# Nanobody substitutions at the surface of an antibiotic biosynthesis monooxygenase

The target is an antibiotic biosynthesis monooxygenase from a Dehalococcoidia bacterium, possibly one domain of it: MIVLIANLKVTEGKGNDVIEAFKEVVPKIRQDPGTVAYNILQAADDPDKITVYEKYENLEALQYHGQTEHFREFGRSTRDLFAGRAEITRYEEVV

The starting binder is a 121-residue nanobody: DVQLQESGGGSVQAGGSLTLSCTASGLNVILTDIGWYRQAPGKERELIATIMLFGLPAYKDSVQGRFIITRDNTGDNTKSTVTLQMNRLKPEDTAVYYCNTLDVDKRKETWGQGTRVTVSS

Structure prediction before any mutation:
Amino acid sequence: MIVLIANLKVTEGKGNDVIEAFKEVVPKIRQDPGTVAYNILQAADDPDKITVYEKYENLEALQYHGQTEHFREFGRSTRDLFAGRAEITRYEEVV
Amino acid sequence: DVQLQESGGGSVQAGGSLTLSCTASGLNVILTDIGWYRQAPGKERELIATIMLFGLPAYKDSVQGRFIITRDNTGDNTKSTVTLQMNRLKPEDTAVYYCNTLDVDKRKETWGQGTRVTVSS
């Protein structure tokens, strides 16, 4: 299992735009082979604070996810919404 | 260890285009965030574009709409090639451009050797 938590660097004031873009793509992402979970979290007190929880069966599933047309289109459609490098951490699922 | 090979720099007149390439190789390259920095003479090195793992790009405002970052991984997960397409270049884009990788597991950065881009007016 590959578990990633990504804290996104959202352009100030664009958090709800990011959420709308994710709502379009996440159903497609969840259909990718080997994608176990893909959840978007928005902080209750800060609409620009967005976290992605991702779980894949293996590295091949993670690679597949990144190469899909729907995820590449998501990247193109959101090019103005991110201001920097996300903080991404790999986790072990312990329970 | 991750190894970086940059290419594609050179000289171009304002309004022209250049493509930079960065090939990263080593263990777990698909768990590696890859970006481009640039450093003009007498200035600090600045992040201008990054592509998170596989395809979520971010751009500095000054290049947004003109630069396009893309990433292509080999099927065996040992190489990742990141391309920076630079369009409508301005003299202000003149700098040494550096590829940078961040290994997500080990939080280790690796820097390329730099490739010079000169944009003449």

The site includes a helical face of the target, bearing Leu59, Phe71 and Phe74, and a loop from Arg79 to Ala86 that leads into a strand carrying Ile88 and Arg90. All three binder CDRs take part, along with some framework residues. Numbering is sequential along each chain and follows no antibody scheme. All structures and binding effects here are computed estimates that only experiments could confirm.

## CDR1 and CDR2 along the target loop

The first step puts histidine in place of Tyr59 in the binder's CDR2, and predicted binding is stronger. Both rings lie against target Arg79, but His59 adds a main-chain hydrogen bond with the backbone of target Phe82. Binder Met52 gains contact with target Phe82 and Arg85, and binder Pro57 with Arg79, although binder Gln64 loses a hydrogen bond to target Asp80. The smaller ring may let CDR2 settle closer to the loop. This variant becomes the current lead.

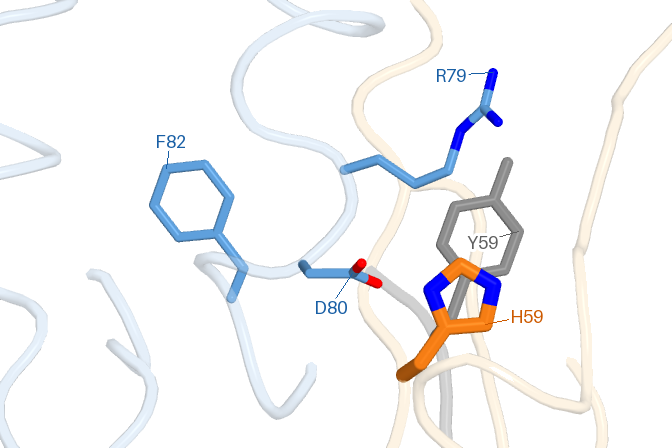
Histidine (orange) in place of Tyr59 (gray), with target Arg79, Asp80 and Phe82 in blue. Only one of the repeated predictions is pictured each time, with dashes for its possible hydrogen bonds; the discussion ignores those that don't recur across predictions.

Phenylalanine in place of Gly35 in CDR1 has a strongly negative predicted effect. The glycine only grazes target Arg85, and the variant cannot be placed reliably on the target. There is probably no room here for a large ring.

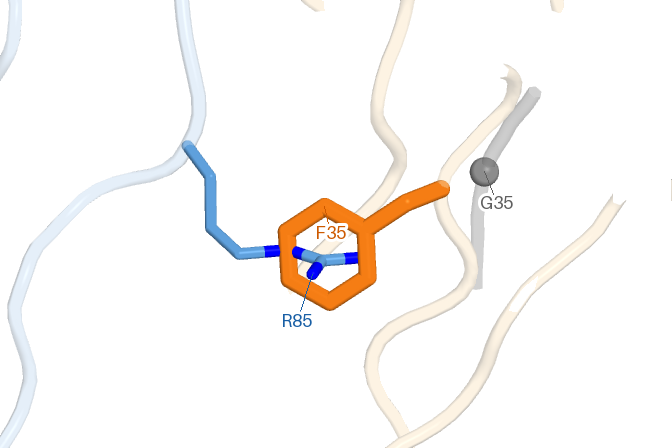
Phenylalanine in place of Gly35, overlaid on the earlier pose beside target Arg85.

With serine in place of Met52 in CDR2, predicted affinity is lower. Methionine spans target Phe82, Arg85 and Ala86, whereas serine only just reaches Ile88. Binder Leu53 gains contact with target Leu62, but binder Asp33 loses its salt bridge to Arg85. A short polar side chain seems to cover this surface poorly.

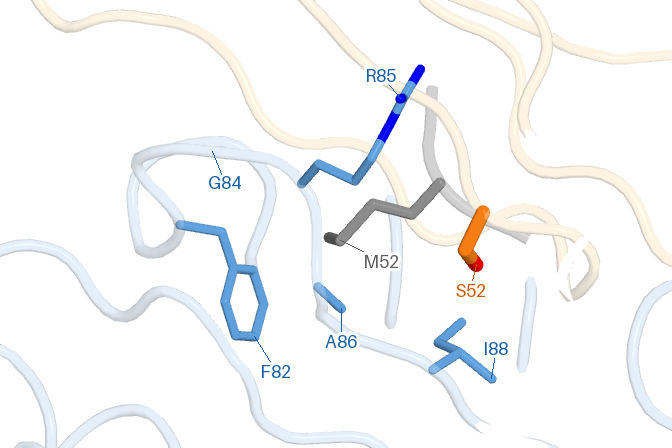
Serine in place of Met52, with target Phe82, Arg85, Ala86 and Ile88.

Phenylalanine in place of Ile34 in CDR1 gives weaker predicted binding. Either residue makes only marginal contact with target Arg85. The losses lie elsewhere, between binder Leu47 and target Gly84 and between binder Pro57 and target Arg79, suggesting that the added bulk shifts other parts of the binder.

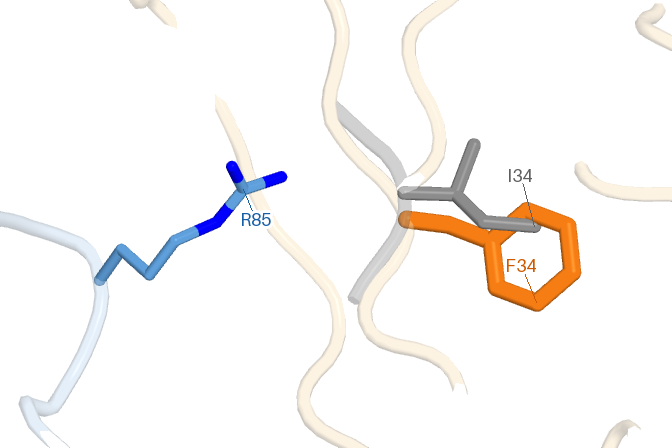
Phenylalanine in place of Ile34, near target Arg85.

## The strand and the helical face

For serine in place of Asp105 in CDR3, the predicted effect is negative. Aspartate forms a salt bridge with target Arg90, which the neutral serine scarcely contacts. Loss of that charge pair is the likely cause.

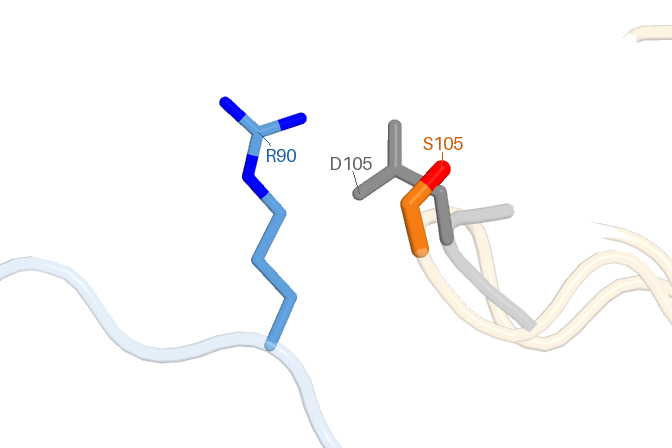
Serine in place of Asp105, beside target Arg90.

Histidine in place of Leu56 in CDR2 makes predicted affinity much lower. Leucine rests against target Phe71 and Phe74, while the variant has no dependable bound model. The polar imidazole is presumably a poor match for this hydrophobic patch.

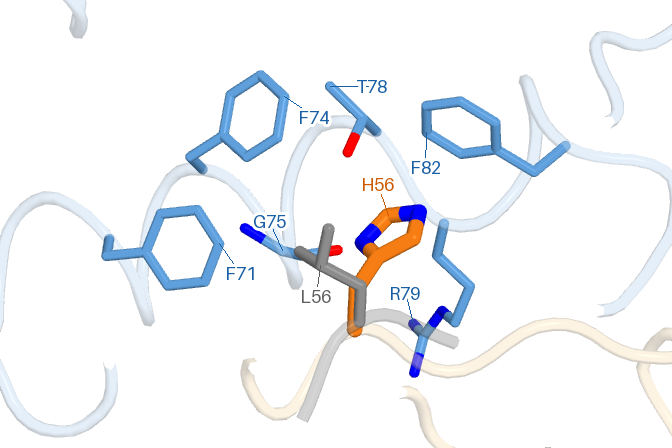
Histidine in place of Leu56, among target Phe71, Phe74 and Phe82.

The next step places leucine at the binder's Met52, and predicted binding is weaker. Leucine keeps contact with target Ala86 and adds Ile88, but misses Phe82 and Arg85. Since serine also scores poorly here, methionine's long, unbranched shape may matter more than hydrophobicity alone.

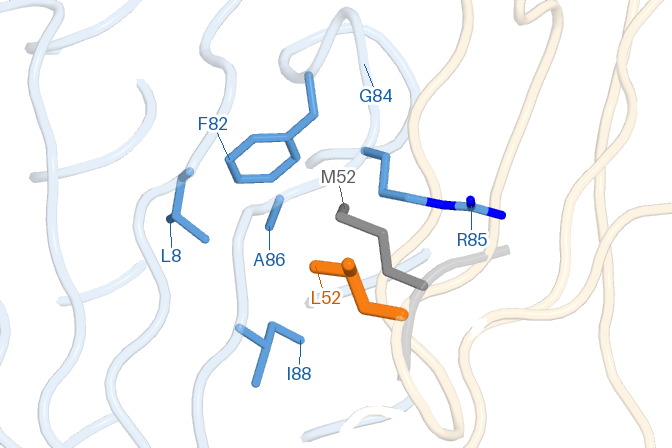
Leucine in place of Met52, with target Phe82, Arg85, Ala86 and Ile88.

Two CDR2 substitutions then come together, proline in place of Leu53 and serine in place of Phe54, and the predicted effect is positive. Proline retains leucine's contact with target Ile88. Phenylalanine touches target Leu62, His65, Gly66 and Phe71, of which serine keeps only Phe71. Binder Met52 trades target Phe82 and Arg85 for Leu8 and Ile88, and the backbone of binder Gly65 gains a hydrogen bond to target Asp80.

CDR2 may seat better with less bulk and a more rigid backbone, but neither substitution can be credited alone. Both join His59 in the current lead.

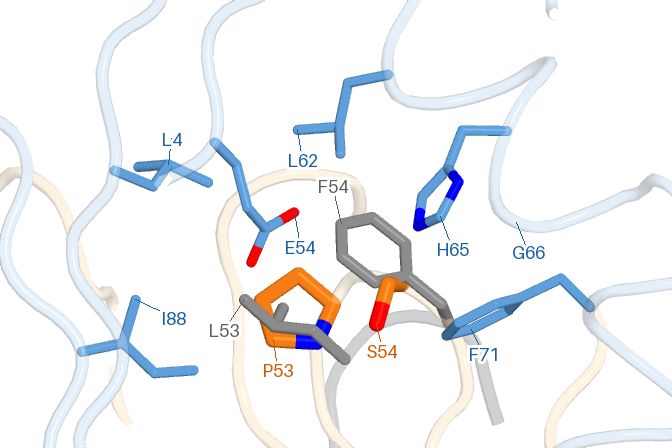
Proline in place of Leu53 and serine in place of Phe54, with target Leu62, His65, Gly66, Phe71 and Ile88.

Histidine in place of binder Leu56 is tested on this new background, where predicted binding is far weaker. Leucine now contacts target Phe71, Phe74 and Phe82, and histidine again yields no credible complex. The repeat supports a need for a nonpolar side chain here.

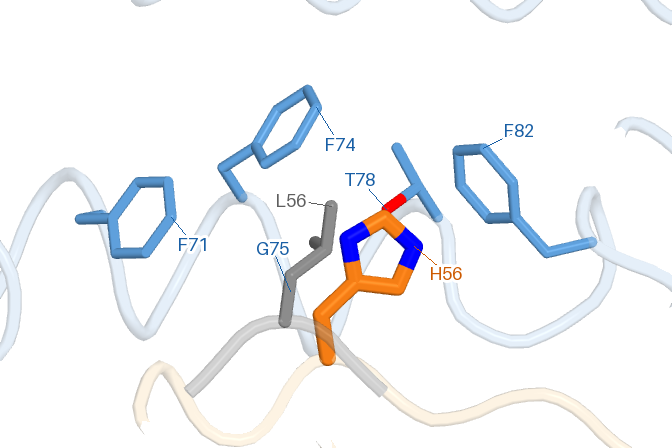
Histidine in place of Leu56, with target Phe71, Phe74, Gly75, Thr78 and Phe82.

Lysine in place of Ser54 in CDR2, combined with phenylalanine in place of Val104 in CDR3, gives much lower predicted affinity. Lysine keeps the contact with target Phe71 and adds a salt bridge to target Glu54, a hydrogen bond to His65 and contact with Gly66. Phenylalanine retains valine's contact with target Ile88 but not Thr89. Binder Leu31 also loses target Leu59, and binder Met52 loses target Leu8 and Ala86. The new polar bonds apparently do not make up for disturbed packing, though either substitution could be responsible.

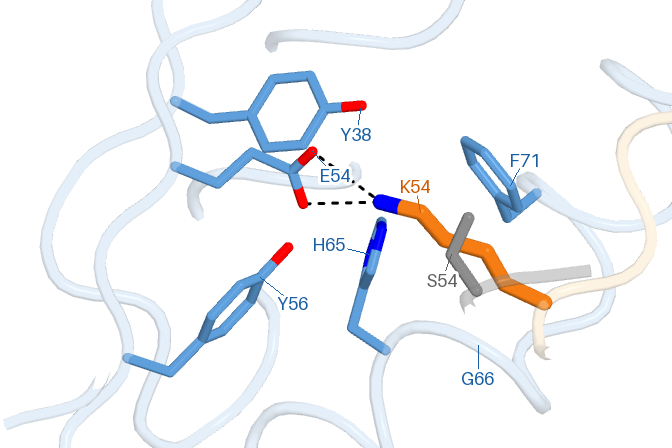
Lysine in place of binder Ser54, with target Glu54, His65, Gly66 and Phe71.

With leucine in place of Ile30 in CDR1, predicted affinity is higher. Both isomers sit against target Leu59 and Gln63. Elsewhere, binder Met52 loses target Leu8, binder Pro53 loses target Ile88, and binder Gly65 loses its bond to target Asp80. These contacts do not explain the gain. Leu30 is carried forward in the current lead.

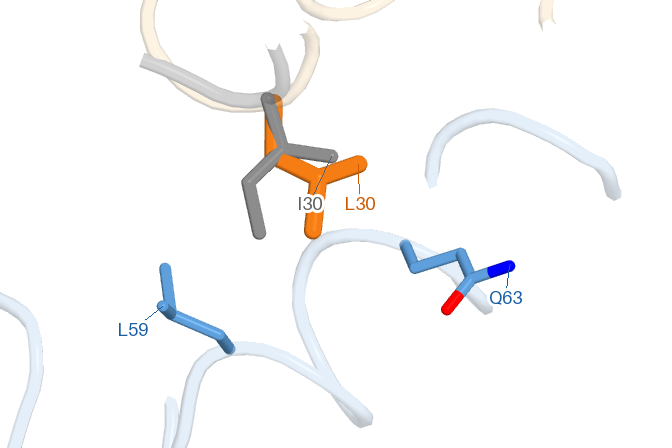
Leucine in place of Ile30, beside target Leu59 and Gln63.

## The loop backbone at Arg79 and Phe82

Restoring tyrosine in place of the binder's His59 has a large negative predicted effect. Tyrosine still lies against target Arg79, but the hydrogen bonds to the backbones of Arg79 and Phe82 are gone. Binder Leu47 loses target Gly84 and Arg85, and binder Pro57 loses Arg79. Contacts gained by binder Met52, Pro53 and Phe67 do not appear to compensate. The result agrees with the first step.

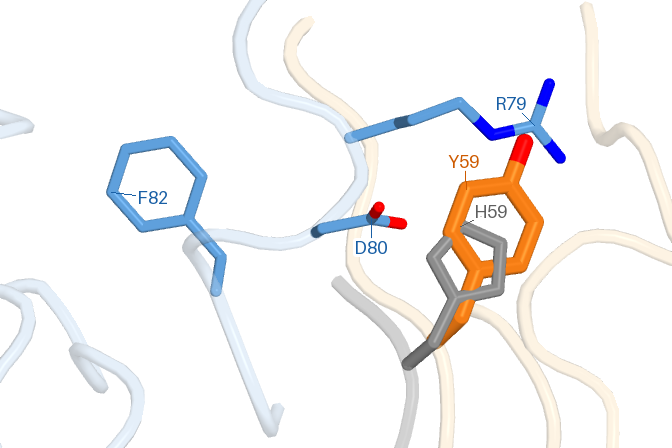
Tyrosine in place of His59, with target Arg79, Asp80 and Phe82.

Glutamine in place of His59 leaves predicted binding much weaker. It preserves both the packing against target Arg79 and the main-chain bond with Phe82, but lacks histidine's hydrogen bond to the Arg79 backbone. Binder Pro53 regains target Ile88, while binder Pro57 loses Arg79 and binder Gln64 loses its bonds to target Thr11 and the Asp80 backbone. The Phe82 bond thus seems insufficient, and histidine may combine size and bonding geometry in a way that neither alternative matches.

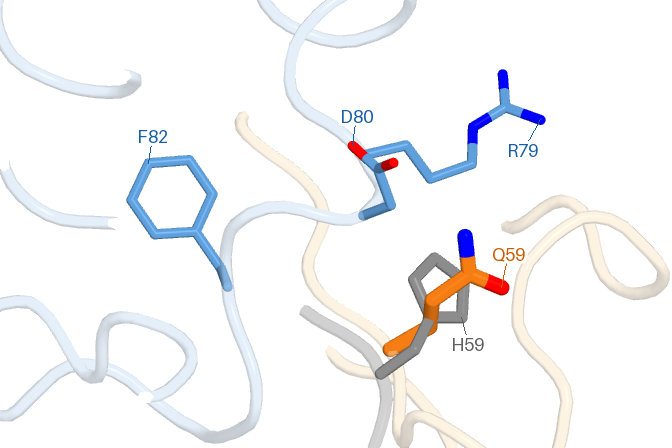
Glutamine in place of His59, with target Arg79, Asp80 and Phe82.

## Around target Arg85 and Ile88

When tyrosine stands in place of Asp33 in CDR1, predicted affinity is far lower. Aspartate lies against target Arg85 and forms a salt bridge with it, whereas the variant finds no well-defined binding position. Both the lost charge and the added bulk could contribute.

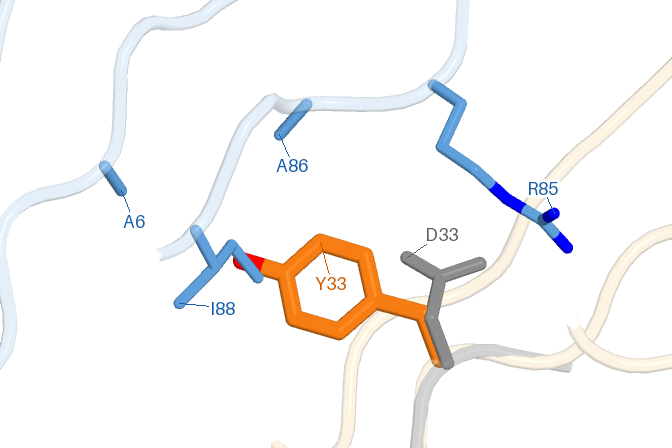
Tyrosine in place of Asp33, overlaid on the earlier pose with target Ala6, Arg85, Ala86 and Ile88.

The predicted effect of arginine in place of Glu109 in CDR3 is strongly negative. Glutamate supplies a second salt bridge to target Arg85, and no reliable complex emerges with arginine. Reversing the charge probably turns attraction into repulsion.

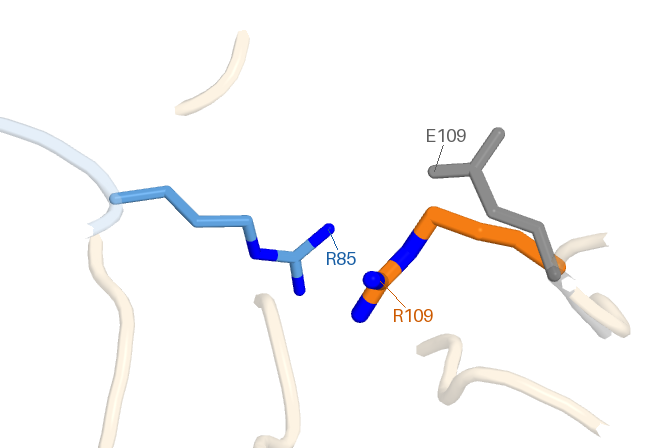
Arginine in place of Glu109, overlaid on the earlier pose beside target Arg85.

Aspartate in place of Ala58 in CDR2 makes predicted binding far weaker. Alanine fits against target Phe82 and Gly84, while the variant's placement is uncertain. This close contact is unlikely to accommodate a larger, charged group that needs water or a polar partner.

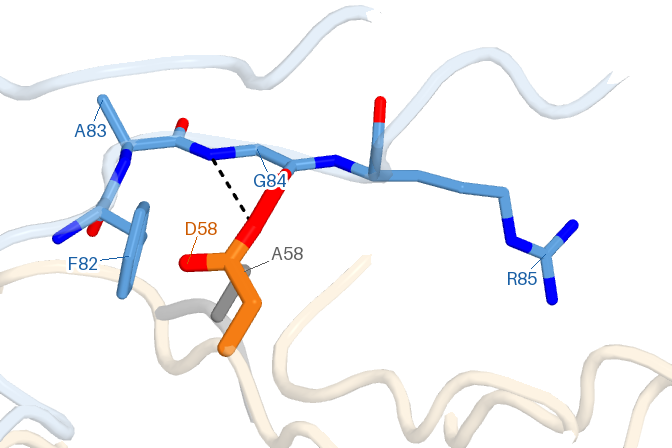
Aspartate in place of Ala58, with target Phe82, Ala83, Gly84 and Arg85.

With alanine in place of Val104 in CDR3, predicted affinity is lower. Both residues touch target Ile88, so the contacts offer no clear explanation, although alanine presumably buries less nonpolar surface.

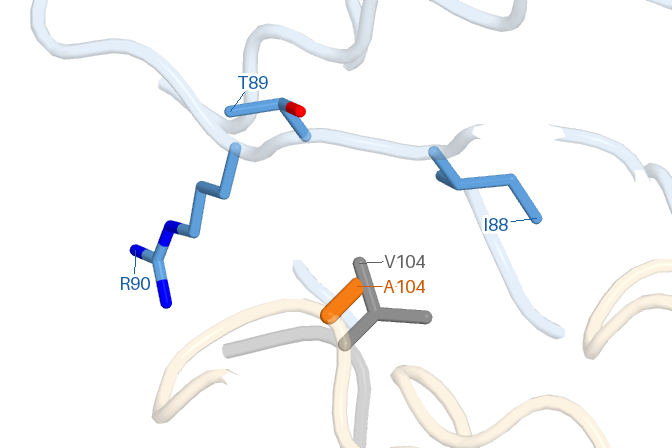
Alanine in place of Val104, with target Ile88, Thr89 and Arg90.

## The whole interface

The best design overall carries Leu30, Pro53, Ser54 and His59. Its predicted binding is far stronger than that of the starting nanobody, and its interface is modelled with confidence.

Its sequence is: DVQLQESGGGSVQAGGSLTLSCTASGLNVLLTDIGWYRQAPGKERELIATIMPSGLPAHKDSVQGRFIITRDNTGDNTKSTVTLQMNRLKPEDTAVYYCNTLDVDKRKETWGQGTRVTVSS

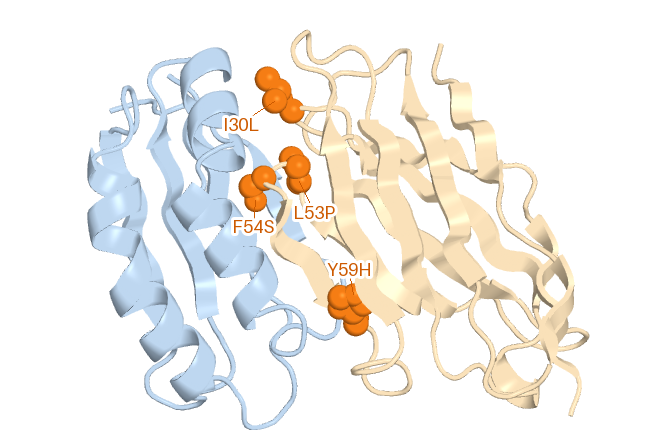
The final complex, with the target in pale blue, the binder in pale orange and the side chains that differ from the start as orange spheres.

The predictions favor a binder that meets the target's Arg85 and Arg90 with acidic side chains: Asp33 and Glu109 for the first, Asp105 for the second. Along the target loop, they favor histidine at binder position 59 for its backbone hydrogen bonds, next to a small nonpolar residue at 58. The preferred hydrophobic contacts are binder Leu56 against target Phe71, Phe74 and Phe82, binder Met52 against Ala86 and Ile88, and binder Val104 against Ile88. Leucine is preferred to isoleucine at binder position 30, and the compact Pro53 and Ser54 are favored as a pair.

The predictions argue against aromatic bulk at binder positions 33 to 35, polar or charged groups at 56 and 58, shorter side chains at 52 and 104, tyrosine or glutamine at 59, and any loss or reversal of the charges facing the two target arginines.